We start from an antibody Fv modelled against a bacterial DeoR-family repressor of the fructose operon.

Target sequence: MAEYFIRQFNVDKLILNAASIDVDRGLICTSSPVNASVARAMIDVSNRVIVVADHSKFTKSSLSVITRIEDVGVIVTDAGARGIIETVPEKLRKKFVIAH

Starting design: VH: EVKLLESGGGLVKPGGSLKLSCTASGISYLYGAMSWVRQIPEKRLEWVASIIGPSKAFYPDSVAGRFTISRDNVRNILYLQMSSLRSEDTALYYCARGKKAAYWGQGTLVTVSS VL: DIVMTQAAFSNPVTLGTSASISCRSTKSLEQPFANIQLYWYLQKPGQSPQLLIYQLDNLYSGVPNRFSSSGSGTDFTLRISRVEAEDVGVYYCAQNLDHRPTFGGGTKLEIK

Backbone model:
Amino acid sequence: MAEYFIRQFNVDKLILNAASIDVDRGLICTSSPVNASVARAMIDVSNRVIVVADHSKFTKSSLSVITRIEDVGVIVTDAGARGIIETVPEKLRKKFVIAH
Amino acid sequence: EVKLLESGGGLVKPGGSLKLSCTASGISYLYGAMSWVRQIPEKRLEWVASIIGPSKAFYPDSVAGRFTISRDNVRNILYLQMSSLRSEDTALYYCARGKKAAYWGQGTLVTVSS
Amino acid sequence: DIVMTQAAFSNPVTLGTSASISCRSTKSLEQPFANIQLYWYLQKPGQSPQLLIYQLDNLYSGVPNRFSSSGSGTDFTLRISRVEAEDVGVYYCAQNLDHRPTFGGGTKLEIK
Repeated sequence: MAEYFIRQFNVDKLILNAASIDVDRGLICTSSPVNASVARAMIDVSNRVIVVADHSKFTKSSLSVITRIEDVGVIVTDAGARGIIETVPEKLRKKFVIAH
Repeated sequence: EVKLLESGGGLVKPGGSLKLSCTASGISYLYGAMSWVRQIPEKRLEWVASIIGPSKAFYPDSVAGRFTISRDNVRNILYLQMSSLRSEDTALYYCARGKKAAYWGQGTLVTVSS
Repeated sequence: DIVMTQAAFSNPVTLGTSASISCRSTKSLEQPFANIQLYWYLQKPGQSPQLLIYQLDNLYSGVPNRFSSSGSGTDFTLRISRVEAEDVGVYYCAQNLDHRPTFGGGTKLEIK
């Protein structure tokens, strides 16, 4: 687990798969406290943080928090998320990109 | 509570060496970014070293080849090995935690005097 | 390396009024799909620098919301509404695009 994350420390661009995105609280979460701690260290060293999540990940969650939506560069999702994206504060909407 | 404490500063002659330490408490920062920044009193801040991951280091030309940043992640200690010291290296040396440098120590004074 | 430029002094301000501090970079800090890596610090007399704003316009925890920052490309501004006496100090902008951060020369905020 930790060894493969160690090999990612020198990344200018970090791509993360989110287990959930809670748009009401503005939080990006993973399923494991250990993975969250490693992910936060990798975010700390990265210029570009790209989160990938399909529309099913836009849920309230009690999972481990990685970071906030405002702290990532872009969130890539699918067309099924359009309705939820419209509920996001206008300042943060530009972070969402719908992939086709 | 995150707390950083620098030590190892002192008076040294030109051409000499010092090793600075920065201890951290209240946070485990396994492989996160750490840096050293120096300041002559009432002058600008000058970055002098960064480390990311276990050993990837960056330096400005002013100290490259003379300073070495390193870390001991088990003991949570950051180091700055300084050699071939010059009078222009006289400054207060801070350690800082993270890419955004949200946590700073109080600094340790290095005086290089002939 | 990217040079960050600030005026050494702000115009003196009356307590309770607004102040602005400018910062310019020699290279655009914009990158595709990324937050701008611009940072603001305050150094009060006799103290270590403290983070105010990170990644252009994100307010650091515990910093009053009368501080704000904006800008794009090479031009950036820190704004302080309702300046208070404890805001006195030197304000530094900094960039950190490539793990090689550089600081502006600092702008001293003065109260009338």

Numbering is sequential along each chain; residues labelled VH or VL are the antibody's, and all others the target's. VH Tyr31 and VH Ile52 rest on Ile6 and Val45, while VH Ala33 and VH Lys99 hydrogen-bond through their backbones to Asp44. VL His99 also meets Val45, VL Phe33 lies against Val74, and VL Tyr54 and VL Asn35 bond to the region around Glu70 and Asp71. All the structures and effects we will see are computed, and none has been checked by experiment.

Round 1 tries VH Ser55Thr + VL Pro101Arg. By the model's reckoning, this binds about as well as the start. Neither position holds a steady target contact before or after, so although VH Lys99 and VH Lys100 pick up polar contacts, the start remains our working design.

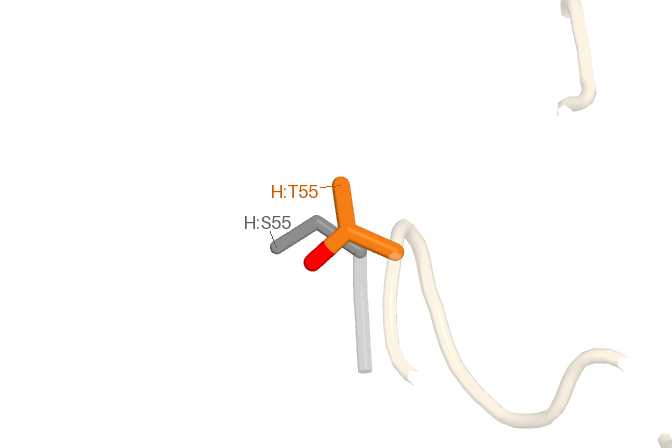
VH Ser55Thr, with no target residue near enough to draw; close-ups show old side chains gray, new ones orange and target residues blue. Each close-up shows one of several predicted models, with close polar atoms joined by dashes; the text follows the consensus of the predictions, so the two can differ.

Round 2 brings VL Phe33Trp + VL His99Phe, and predicted binding improves. The larger tryptophan keeps Val74 and adds Ile50. The phenylalanine gives up histidine's hydrogen bond to the Val45 backbone, but lies against Val11, Val45 and Ser46. Both plausibly cover more nonpolar surface, and we carry the pair forward.

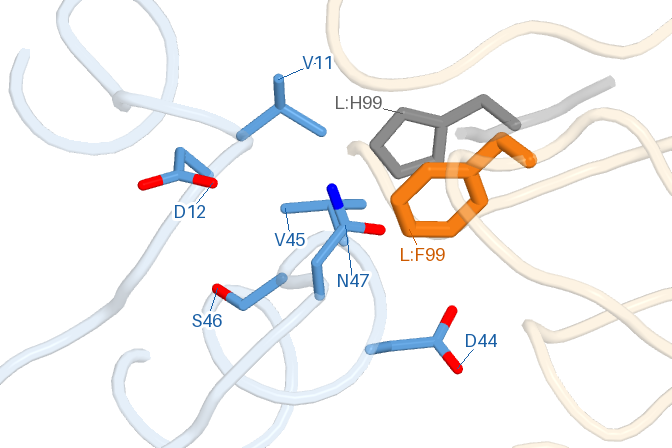
VL His99Phe with target Val11, Val45 and Ser46.

Round 3, VH Tyr29Trp + VH Tyr31Arg, is predicted to leave the binder on par with the working design. VH position 29 has no lasting contact with either ring. VH Tyr31 had been hydrogen-bonding to Glu3 and Arg7, whereas arginine only grazes Val45. The contacts don't explain why that loss costs so little, and we keep neither mutation.

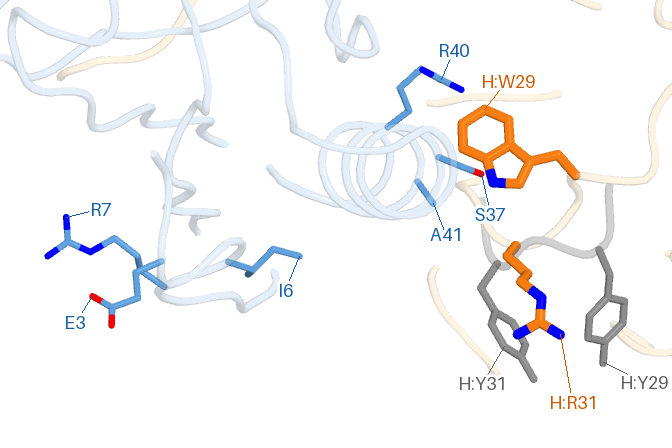
VH Tyr29Trp + VH Tyr31Arg with target Glu3, Arg7 and Arg40.

In round 4, VH Gly98Ser + VL Trp33Glu hurts predicted binding. Serine, like glycine, just brushes Asp44. Glutamate still reaches Ile50 and Val74, but a charge is likely a poor substitute for a broad ring on these hydrocarbon side chains. The working design stands.

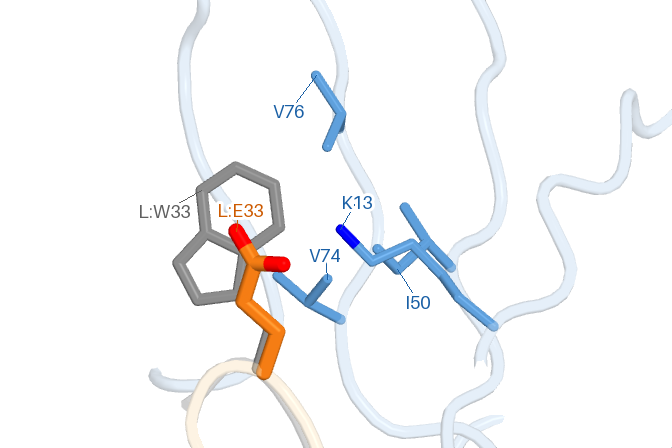
VL Trp33Glu with target Ile50, Val74 and Val76.

Round 5, VH Gly53Leu + VH Pro54Thr, greatly weakens the modelled association. Leucine settles against Val45, but threonine loses proline's contact with Arg7 and only skims Ile6 and Phe9. Glycine and proline both shape backbones in unusual ways, so replacing them may distort CDR-H2. We keep the original loop.

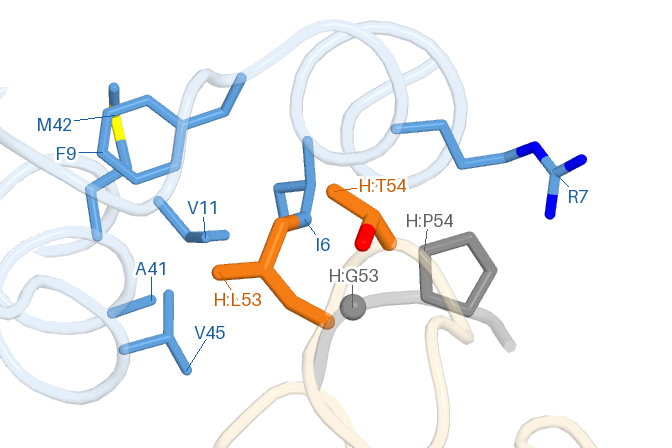
VH Gly53Leu + VH Pro54Thr with target Ile6, Arg7, Phe9 and Val45.

Round 6 is VL Tyr54Phe + VL Phe99Pro, which is predicted to bind far less favorably than the working design. The model cannot place this variant reliably, so we have no new contacts to read. We can only note what is removed: the hydroxyl of a tyrosine that bonded to Arg68 and Asp71, and the ring covering Val11 and Val45. Both mutations are dropped.

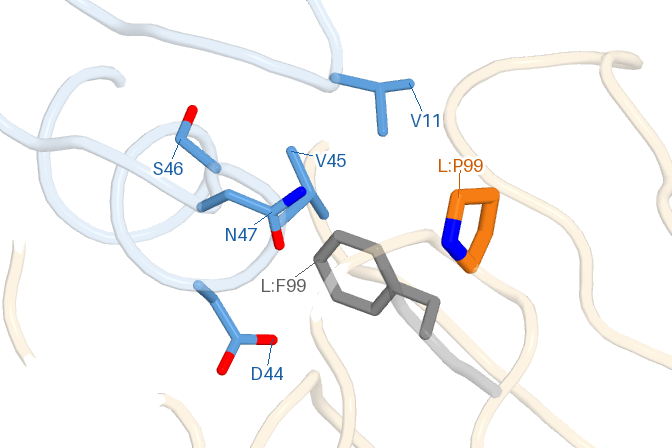
VL Phe99Pro with target Val11, Val45 and Ser46.

Round 7 gives us VH Lys99His + VL Tyr54Asn, which the model reckons a much weaker binder than the working design. Histidine still engages Asp44 and adds Val45. The short asparagine, however, hardly reaches Asp71 and loses the tyrosine's hydrogen bonds. That suggests VL Tyr54 matters, though it never changes alone, and we discard the pair.

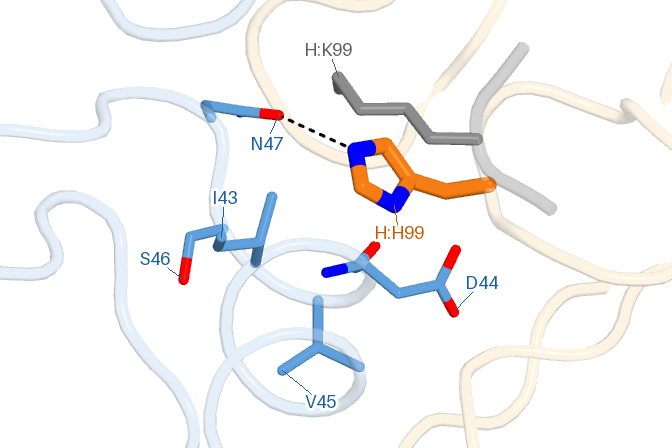
VH Lys99His with target Asp44 and Val45.

With VL Trp33Met + VL Gln55Asn in round 8, predicted binding is impaired. Methionine keeps Ile50 and Val74, and VL position 55 stays marginal, near Asp71. Since even an uncharged replacement falls short, the breadth of tryptophan's ring may count as well as its hydrophobicity. The tryptophan and glutamine stay.

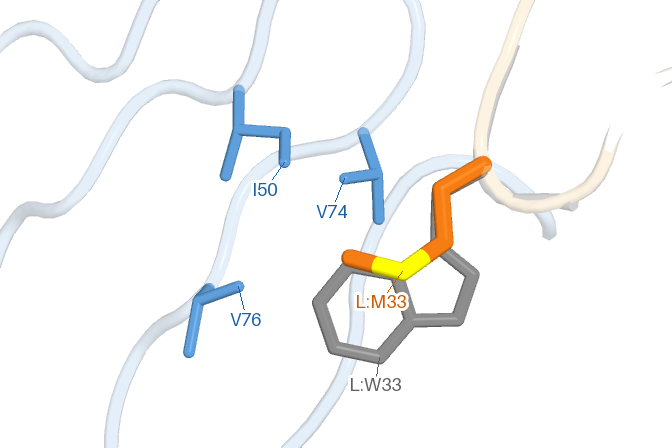
VL Trp33Met with target Ile50, Val74 and Val76.

Round 9, VL Asn35Leu + VL Phe99Met, is expected to make an inferior binder. The asparagine had bonded to Lys95 and the backbones of Glu70 and Val72; leucine leans on Asp71 and Val72, but its side chain cannot hydrogen-bond. Methionine retains only Val45, and the bond from VH Ala33 to Asp44 goes too. We take neither mutation.

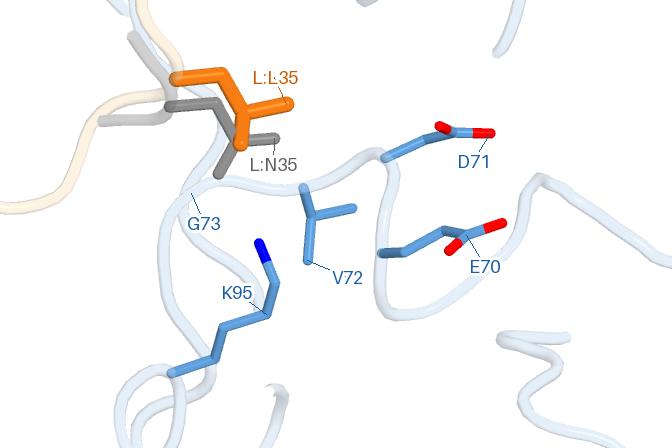
VL Asn35Leu with target Glu70, Asp71, Val72 and Lys95.

In round 10, VH Gly32Glu + VH Lys99Arg hurts binding in the prediction. Arginine keeps the backbone bond to Asp44 and adds hydrogen bonds to Ser46 and Asn47, though VL Asp98 loses its backbone bond to Asn47. The glutamate puts a negative charge near Asp44, which might outweigh any gain. The working design is unchanged.

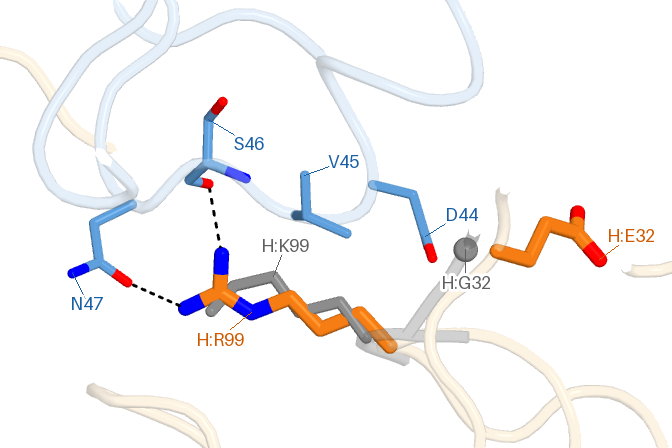
VH Gly32Glu + VH Lys99Arg with target Asp44, Ser46 and Asn47.

Round 11, VH Ile52Leu + VL Asp98Tyr, strengthens the modelled association. Leucine adds Phe9 to the contacts with Val11 and Val45. Tyrosine keeps the backbone bond to Asn47, lies against Asn47 and Asp12, and hydrogen-bonds to Asp12, where the starting design offered a like charge. VH Lys99 also gains bonds to the backbones of Ile43 and Ser46. This becomes the working design.

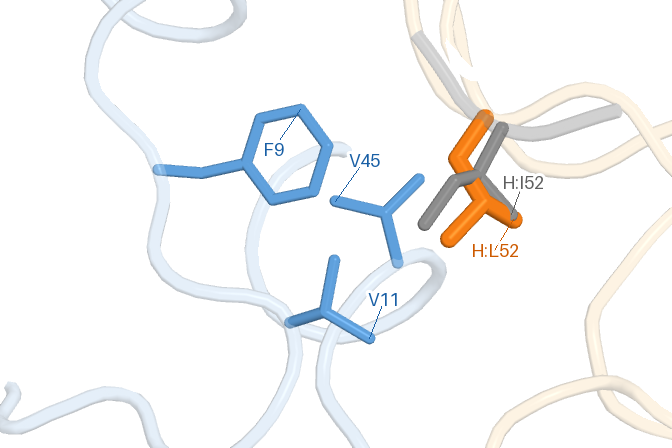
VH Ile52Leu with target Phe9, Val11 and Val45.

Round 12 tests VL Asn58Arg + VL Tyr98Gln, which is predicted to bind less favorably than the working design. Arginine forms a salt bridge with Glu70, but glutamine holds only Asn47 and lets go of Asp12, while VH Tyr31 slips off Glu3 and Ile6. The salt bridge apparently cannot compensate, so we keep neither change.

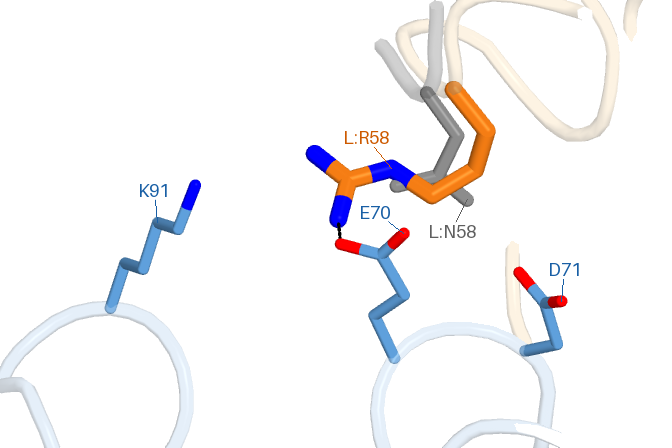
VL Asn58Arg with target Glu70, Asp71 and Lys91.

Round 13, VH Tyr31Ile + VL Phe99His, is a weaker binder by the model's reckoning. Isoleucine keeps Glu3 but loses Ile6. Histidine regains its bond to the Val45 backbone while surrendering Val11, Asp44 and Ser46, and CDR-H2 loses contacts with Phe9. As in round 2, broad coverage seems worth more than that one bond, and the working design holds.

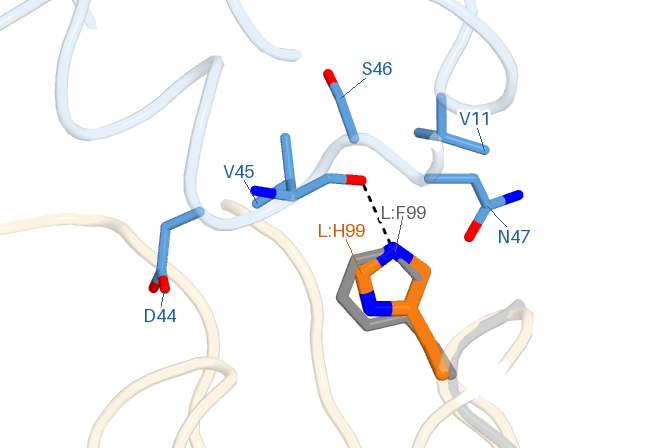
VL Phe99His with target Val11, Asp44, Val45 and Ser46.

With VH Ser28Asp + VL Pro32His in round 14, predicted binding is improved. The serine had no steady partner; aspartate forms a salt bridge with Arg40 and a backbone bond to Ser37, and neighboring VH Tyr29 now lies across Arg40, Ala41 and Asp44. Histidine loses proline's backbone bond to Arg48, so the new CDR-H1 contacts are the likelier source of the gain. We adopt both.

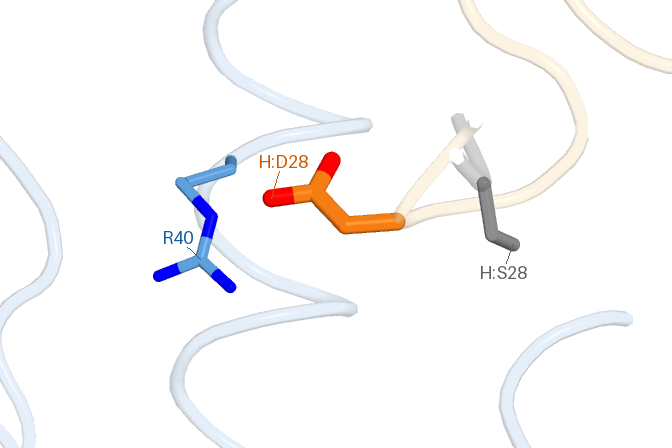
VH Ser28Asp with target Arg40.

Round 15, VH Gly98Arg + VL Leu59Ser, is expected to leave the binder far inferior to the working design. VL position 59 stays clear of the target. Arginine bonds to the Ser46 backbone, but VH Asp28 loses Ser37 and VH Tyr29 loses Arg40 and Ala41. Both side chains tried at VH Gly98 come with losses, so space may be tight there. We set the pair aside.

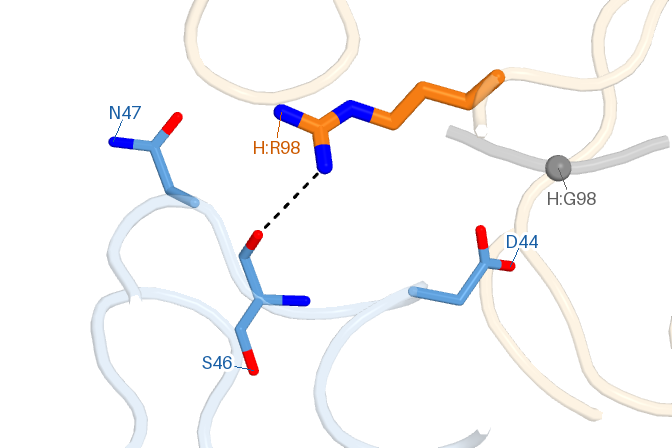
VH Gly98Arg with target Asp44, Ser46 and Asn47.

In round 16, VH Gly53Phe + VL Tyr98Asn badly hurts predicted binding. Phenylalanine finds no stable contact where glycine sat close to Ile6, Phe9 and Val45, again hinting that bulk fits poorly. Asparagine, like glutamine, keeps Asn47 but misses Asp12, and the same CDR-H1 contacts disappear. Neither mutation is retained.

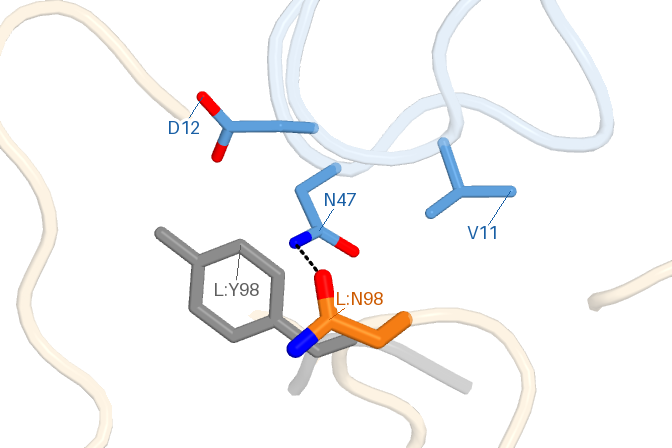
VL Tyr98Asn with target Val11, Asp12 and Asn47.

The best design is therefore the one from round 14, with a confidently modelled interface and far better predicted binding than the start. It carries VH Ser28Asp + VH Ile52Leu + VL Pro32His + VL Phe33Trp + VL Asp98Tyr + VL His99Phe.

Final design: VH: EVKLLESGGGLVKPGGSLKLSCTASGIDYLYGAMSWVRQIPEKRLEWVASILGPSKAFYPDSVAGRFTISRDNVRNILYLQMSSLRSEDTALYYCARGKKAAYWGQGTLVTVSS VL: DIVMTQAAFSNPVTLGTSASISCRSTKSLEQHWANIQLYWYLQKPGQSPQLLIYQLDNLYSGVPNRFSSSGSGTDFTLRISRVEAEDVGVYYCAQNLYFRPTFGGGTKLEIK

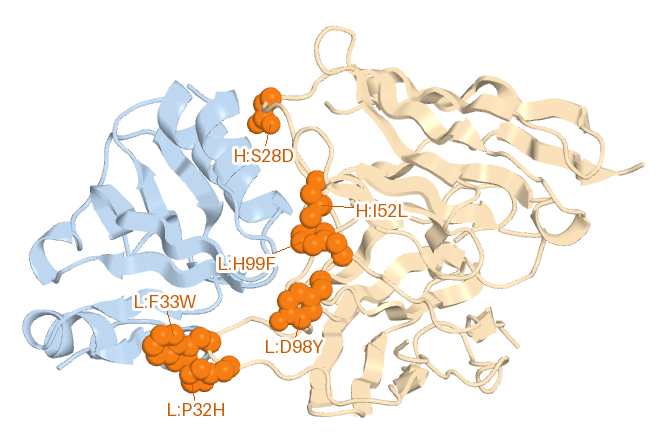
The whole final complex, target pale blue and binder pale orange, with side chains that differ from the start as orange spheres.

So what does this target want? Mutations came in pairs, so individual credit is an inference, but the predictions favor generous nonpolar cover of two patches: VH Leu52 and VL Phe99 on the one formed by Phe9, Val11 and Val45, and VL Trp33 on the one around Val74, Val76 and Val97.

Around these, they favor matched polar partners: VL Tyr98 spanning Asp12 and Asn47, VH Asp28 facing Arg40 with VH Tyr29 alongside, VH Lys99 bonding along Ile43 to Ser46, and VL Asn35 and VL Tyr54 hydrogen-bonding around Glu70 and Asp71.

They argue against replacing the aromatics at VL 33, 54, 98 and 99, putting acids near Asp12, Asp44 or the nonpolar patches, and adding side chains at VH Gly53 or VH Gly98. A new hydrogen bond or salt bridge offers little predicted benefit when established contacts are lost along with it.